Sequence variants of a minibinder against a MADS-box protein

The target is a MADS-box domain-containing protein from flowering plants (Mesangiospermae), possibly a single domain of it.

Target sequence: MGRGKIVIRRIDNTTSRQVTFSKRRSGLLKKARELSILCDAEVGLIIFSSTGKLYEYASTSIVQLINWC

The binder is a 91-residue minibinder that starts as: SIVKKFFESSIAEARSALKNGRVVIMISIAIFPKKKPGRPPILIRIMEEINENEEEEGGGGEDPEDIAFNRAFDKVLKALDIATKILLALQ

Backbone model:
């Protein structure tokens, strides 16, 4: 009993999209970090994906950003 | 706080769009000068809709989600450049 045949589908597009999203997200975080250093500022961000997934980043704790003021 | 409400409303807006049958990508950013805590933060919200009718076959297989994501990312990068200039001008 061998393993079932692996169906070749558009895995490359899905995998490529996940890699591209991860790379673009990392680039955005790098840019935000560079801004925080250059401008002596704190940065918080969220990304809401088309699948409803939420990604968060802060140059300080998210709690501190939520309680700002 | 204003930042908490900003991020909460951003999430609520994106989720509301999904409930109404619109597929979106959203990026929200808040930026605060560390040495001027009374100054209001710079707030950036970019939301892009995924339009199934914009899927192009001649463009190398770009699908609507990739188009919307790249559009949102490019807009955010431009907004961060503007925010950088604003913050530097305050020095």
């Amino acid at each position: 009993m061998g393993r079932g045949k692996i169906v070749i589908r558009r895995i490359d597009n899905t995998t490529s999209r996940q890699v591209t999203f991860s790379k673009r997200r990392s680039g955005l975080l790098k840019k935000a970090r560079e801004l925080s250093i250059l401008c002596d500022a704190e940065v918080g961000l969220i990304i809401f994906s088309s699948t409803g997934k939420l990604y968060e980043y802060a140059s300080t704790s998210i709690v501190q950003l939520i309680n700002w003021c | 706080s204003i930042v908490k409400k900003f991020f909460e409303s951003s999430i609520a807006e994106a989720r509301s769009a999904l409930k109404n049958g619109r597929v979106v990508i959203m990026i929200s950013i808040a930026i605060f000068p560390k040495k001027k805590p009374g100054r209001p933060p710079i707030l950036i919200r970019i939301m892009e809709e995924i339009n199934e009718n914009e899927e192009e076959e001649g463009g190398g297989g770009e699908d609507p989600e990739d188009i919307a994501f790249n559009r949102a990312f490019d807009k955010v990068l431009k907004a961060l450049d503007i925010a950088t200039k604003i913050l530097l001008a305050l020095q």

The site spans a target strand, A41 to S49, a long helix carrying R17, R24, L28, K31 and L35, and a short helix around L65. Binder strand 1 pairs with the target strand, binder helix 1 covers one face of that pairing, and binder helix 2 follows the long target helix.

All structures and outcomes here are computed predictions, not measurements. Each variant is built on, and compared with, the baseline: the best design so far.

1. Q: For predicted binding, is the F32V variant an upgrade or a downgrade? A: An upgrade. In strand 1, valine keeps the backbone hydrogen bond to target E42 and the packing against target L65 and W68, but no longer leans on E42. A small, branched side chain that favors strands may fit here more easily than a ring. F32V joins the baseline.

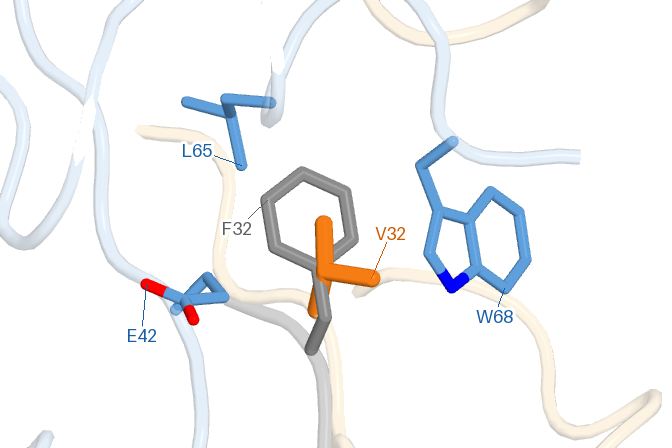
F32V beside target E42, L65 and W68, with the old side chain gray, the new one orange and target residues blue. Only one of the repeated predictions is pictured each time, with dashes for its possible hydrogen bonds; the text follows the consensus of the predictions, so the two can differ.

2. Q: What do I25H and A30Q do to predicted affinity? A: They reduce it sharply. Both lie in strand 1. Histidine touches target S49 as well as S50, and glutamine keeps the backbone bond to target G44, but other binder residues lose contact with target L45 and I46. Glutamine may crowd the strand pairing, though histidine could share the blame.

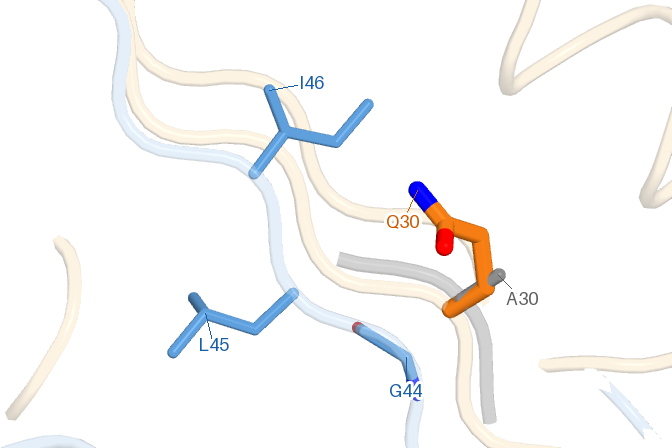
A30Q with target G44, L45 and I46.

3. Q: How do A14L and K35R affect modelled affinity? A: It decreases. Loop residue 35 keeps its salt bridge to target D40. In helix 1, leucine touches target F48 as alanine does, but neighboring binder I11 and R15 lose their packing, suggesting that the extra bulk props the helix away.

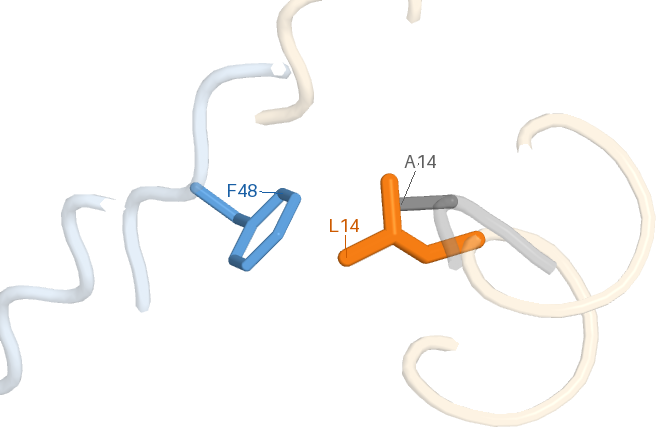
A14L with target F48.

4. Q: Is binding expected to get worse or better with K35R and L80S? A: Worse, most likely. Arginine again preserves the bridge to target D40. In helix 2, leucine reaches target K31 and L35, whereas serine reaches only L35. Lost hydrophobic packing is a plausible cause, although K35R is not cleared.

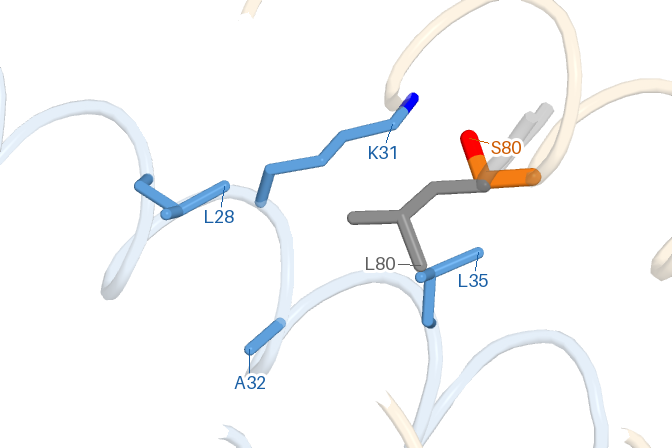
L80S among target L28, K31, A32 and L35.

5. Q: Is the variant with F69I, D74N and L77E a predicted upgrade or downgrade? A: Neither; a sideways move. Along helix 2, residue 69 exchanges target T20, F21 and R24 for R17. Residue 74's salt bridge to target R24 becomes a hydrogen bond, while residue 77 leaves target L28 and bridges to R24. Gains and losses may cancel, and the baseline stands.

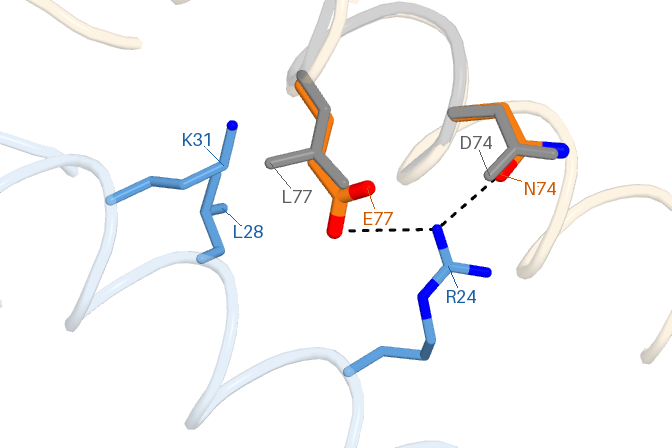
L77E and D74N near target R24, L28 and K31.

6. Q: What does L88E do to computed affinity? A: It reduces it. Near the end of helix 2, leucine rests against target L38 and C39, while glutamate only grazes L38. This nonpolar patch appears to prefer a hydrophobic partner to a charge.

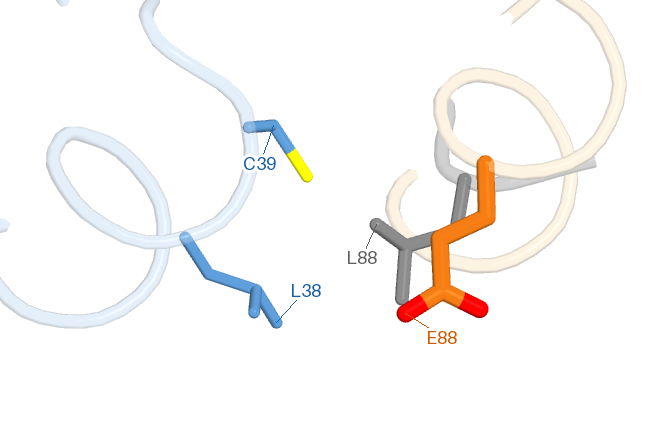
L88E beside target L38 and C39.

7. Q: What is the effect of S28A, D66I and L77E on predicted affinity? A: It increases. Alanine keeps serine's backbone bond and packing with target I46. In helix 2, isoleucine trades a salt bridge with target R17 for packing against S16 and R17, and glutamate leaves target L28 to pair with R24. Added nonpolar surface or the new charge pair could help, but neither is isolated. All three edits enter the baseline.

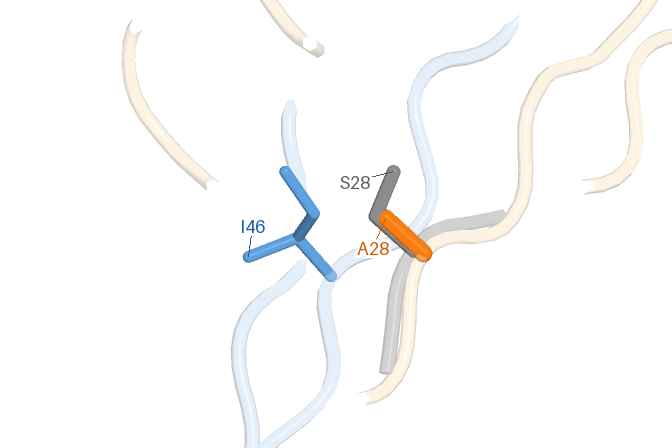
S28A with target I46.

8. Q: Does modelled binding get worse or better with L87F? A: Most likely neither. Both side chains meet target C39 from the end of helix 2, so a larger hydrophobic group seems tolerated without benefit. The baseline keeps leucine.

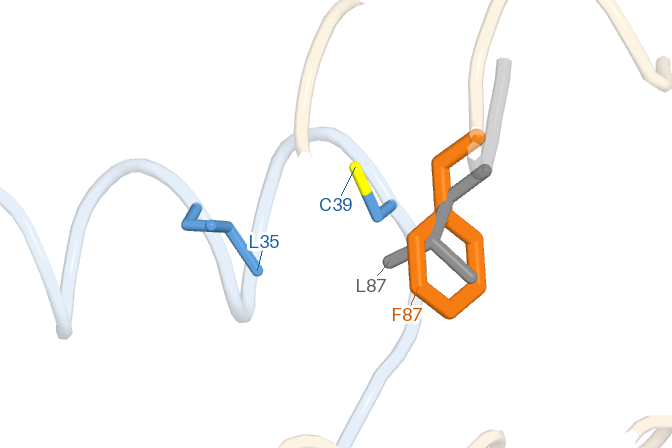
L87F near target L35 and C39.

9. Q: For predicted binding, are E8A, V24I and E56D an upgrade or a downgrade? A: Neither. Alanine in helix 1 just brushes target C69, and loop residue 56 has no lasting contact in either form. In strand 1, residue 24 swaps a backbone bond to target S50 for packing against F48, perhaps an even trade. None is kept.

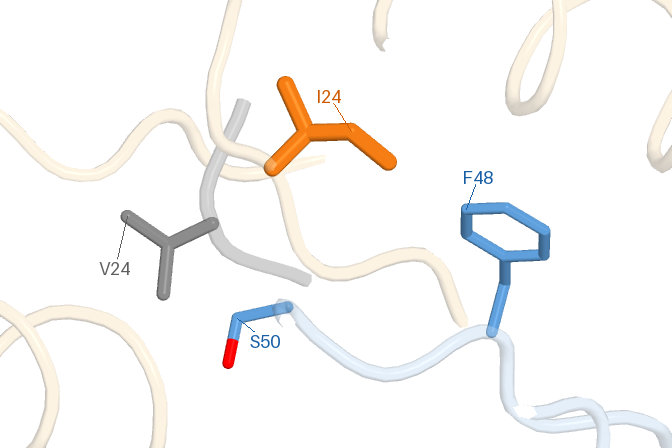
V24I with target F48 and S50.

10. Q: What do R15Y and I29K do to expected affinity? A: They reduce it greatly. Tyrosine retains helix 1's contact with target F48. In strand 1, isoleucine lies against target L45, and lysine extends among target L28, V43 and L45. Burying a charge in that hydrophobic cluster is the likelier culprit, though the edits are not separated.

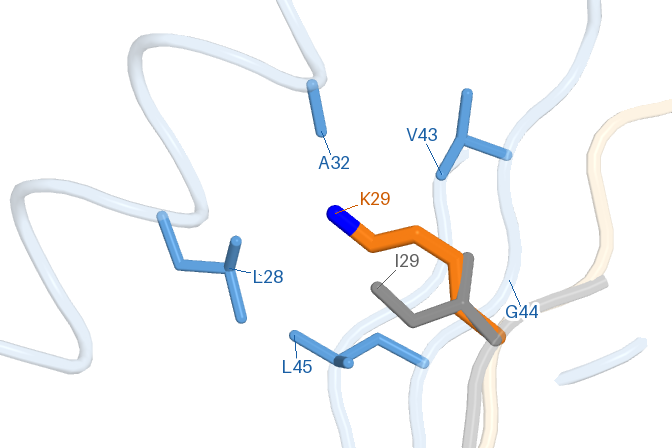
I29K among target L28, A32, V43, G44 and L45.

11. Q: How do I31G, L80Y and L88I affect predicted affinity? A: It falls steeply. The baseline residues together cover target K31, L35, L38, C39 and V43. The variant cannot be placed reliably on the target, so no new contacts explain the result. Glycine removes a strand side chain and tyrosine adds bulk; either might disrupt the fit.

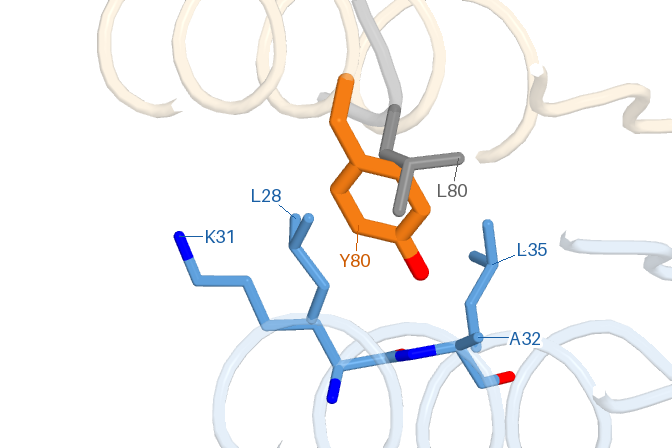
L80Y with target L28, K31, A32 and L35.

12. Q: Is binding predicted to get worse or better with V24Q, E77W and L80Y? A: Much worse, most likely. Glutamine adds a hydrogen bond to target S50. Tryptophan gives up the salt bridge to target R24 and lies over G27, L28 and K31, while tyrosine adds contacts with target L28 and A32. Binder F7, I25 and M26 each lose packing, so two large rings may wedge the partners apart.

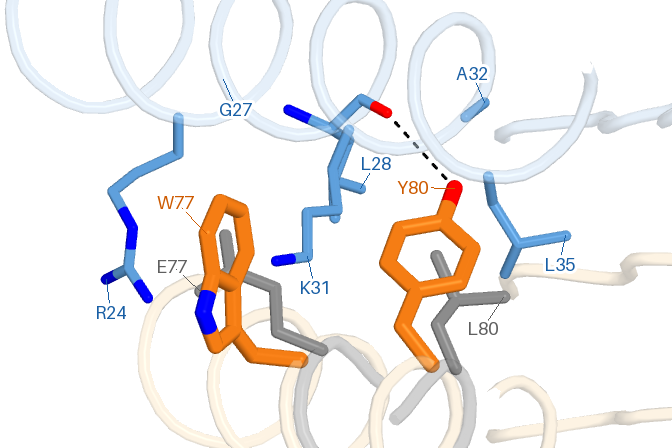
L80Y and E77W along target R24, G27, L28, K31, A32 and L35.

13. Q: Is I27T an upgrade or a downgrade for computed binding? A: A sideways move. This strand 1 isoleucine packs against target L28 and I47, whereas threonine only skims them and I46. The looser contact has no evident cost, perhaps because threonine also favors strands. Isoleucine stays.

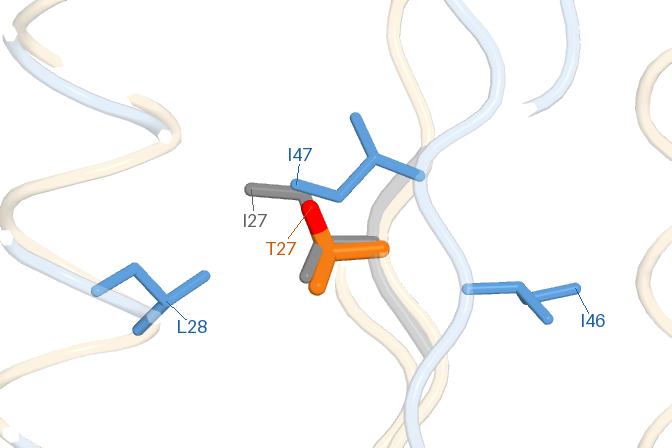
I27T near target L28, I46 and I47.

14. Q: What do S1Y and E65L do to modelled affinity? A: They reduce it sharply. At the binder's tip, tyrosine loses serine's hydrogen bond to the target I66 backbone and its contact with C69. In helix 2, leucine still touches target R17 but cannot reproduce glutamate's salt bridge to it or hydrogen bond to target S50. Either set of polar losses could matter.

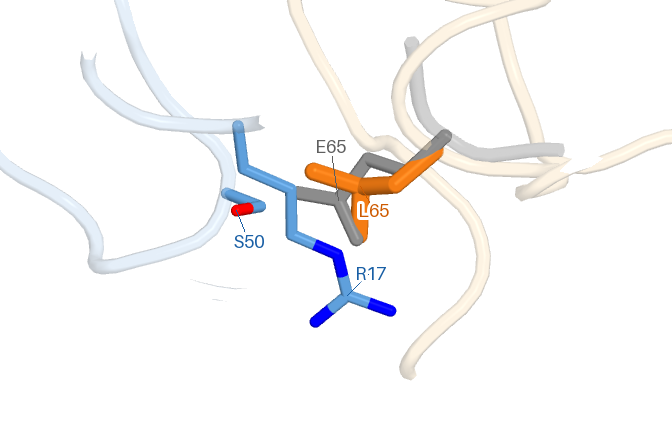
E65L with target R17 and S50.

15. Q: What is the effect of A14D and I66Y on expected affinity? A: It decreases. Aspartate loses alanine's contact with target F48, and binder R15 loses that ring too. Tyrosine shifts binder position 66 from target S16 and R17 to R17 and T20. A carboxylate probably suits F48 poorly, though tyrosine may contribute.

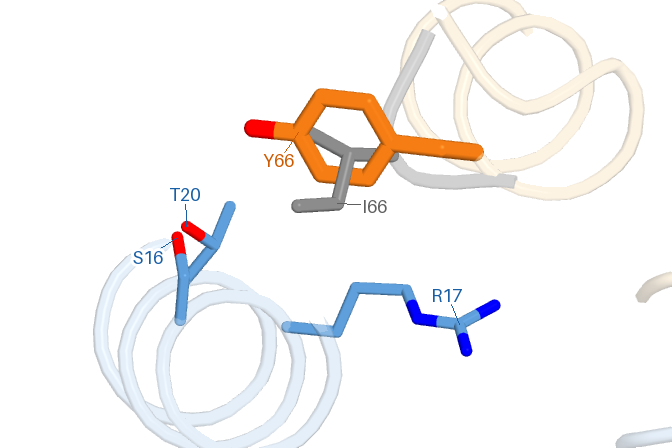
I66Y beside target S16, R17 and T20.

16. Q: Does predicted binding get worse or better with S1Y, F7W and V32N? A: Worse, most likely. Tyrosine again forfeits the tip's contacts. In helix 1, tryptophan still covers target G44 to I46 but trades target I66 for L65 and W68. Asparagine keeps the backbone bond to target E42 yet loses valine's packing against L65. The losses may outweigh anything the larger ring adds.

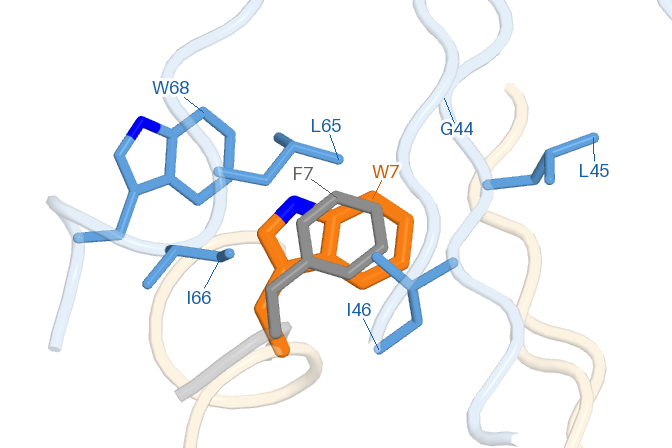
F7W among target G44, L45, I46, L65, I66 and W68.

17. Q: For predicted binding, is the variant with V24P and F69I an upgrade or a downgrade? A: An upgrade. Proline drops the backbone bond to target S50 and rests against F48, while isoleucine keeps phenylalanine's contact with target F21. V24I makes the same exchange in a neutral variant, so contacts alone do not explain the gain. Proline may stiffen the start of strand 1, but neither edit is tested alone. Both are kept.

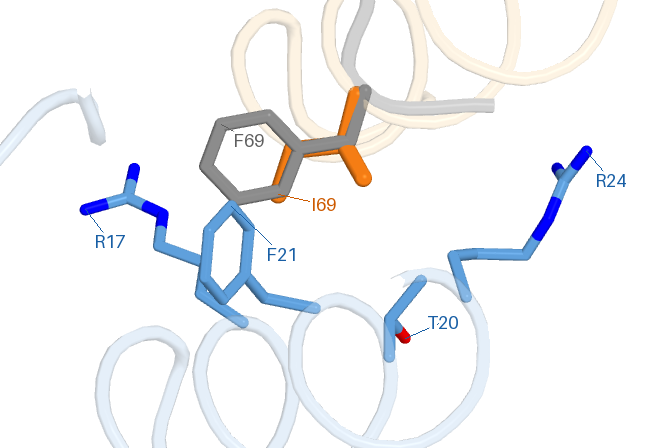
F69I near target R17, T20, F21 and R24.

The best design overall is variant 17, which carries V24P, S28A, F32V, D66I, F69I and L77E. It is predicted to bind far better than the start, with a confidently modelled interface.

Final sequence: SIVKKFFESSIAEARSALKNGRVPIMIAIAIVPKKKPGRPPILIRIMEEINENEEEEGGGGEDPEIIAINRAFDKVEKALDIATKILLALQ

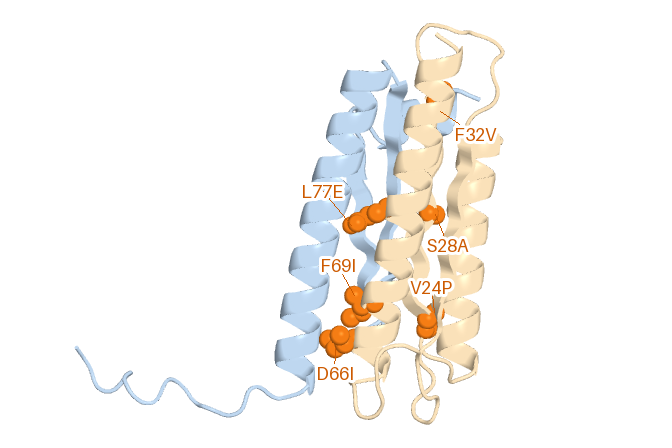
The final complex, with the target pale blue, the binder pale orange and side chains that differ from the start as orange spheres.

The predictions favor a binder strand whose positions 26, 28, 30 and 32 pair through the backbone with target F48, I46, G44 and E42. They favor compact side chains there, alanine at binder 28 and 30 and valine at 32, with hydrophobic residues at 29 and 31. Around target F48, the best design places a small alanine at binder 14 and proline at 24.

Along helix 2, they favor acidic residues at binder 65, 74 and 77 facing target R17 and R24, and the best design has isoleucine at 66 and 69. Farther along, they favor nonpolar residues at binder 80, 87 and 88 against the stretch from target K31 to C39. Binder positions 27 and 87 tolerate some change.

The predictions argue against a charge at binder 88. Less certainly, because those edits come in groups, they also disfavor charges at 14 and 29, extra bulk at 14, 30, 77 and 80, stripping the hydrophobic side chain from 31 or 80, and giving up the polar contacts at 1 and 65.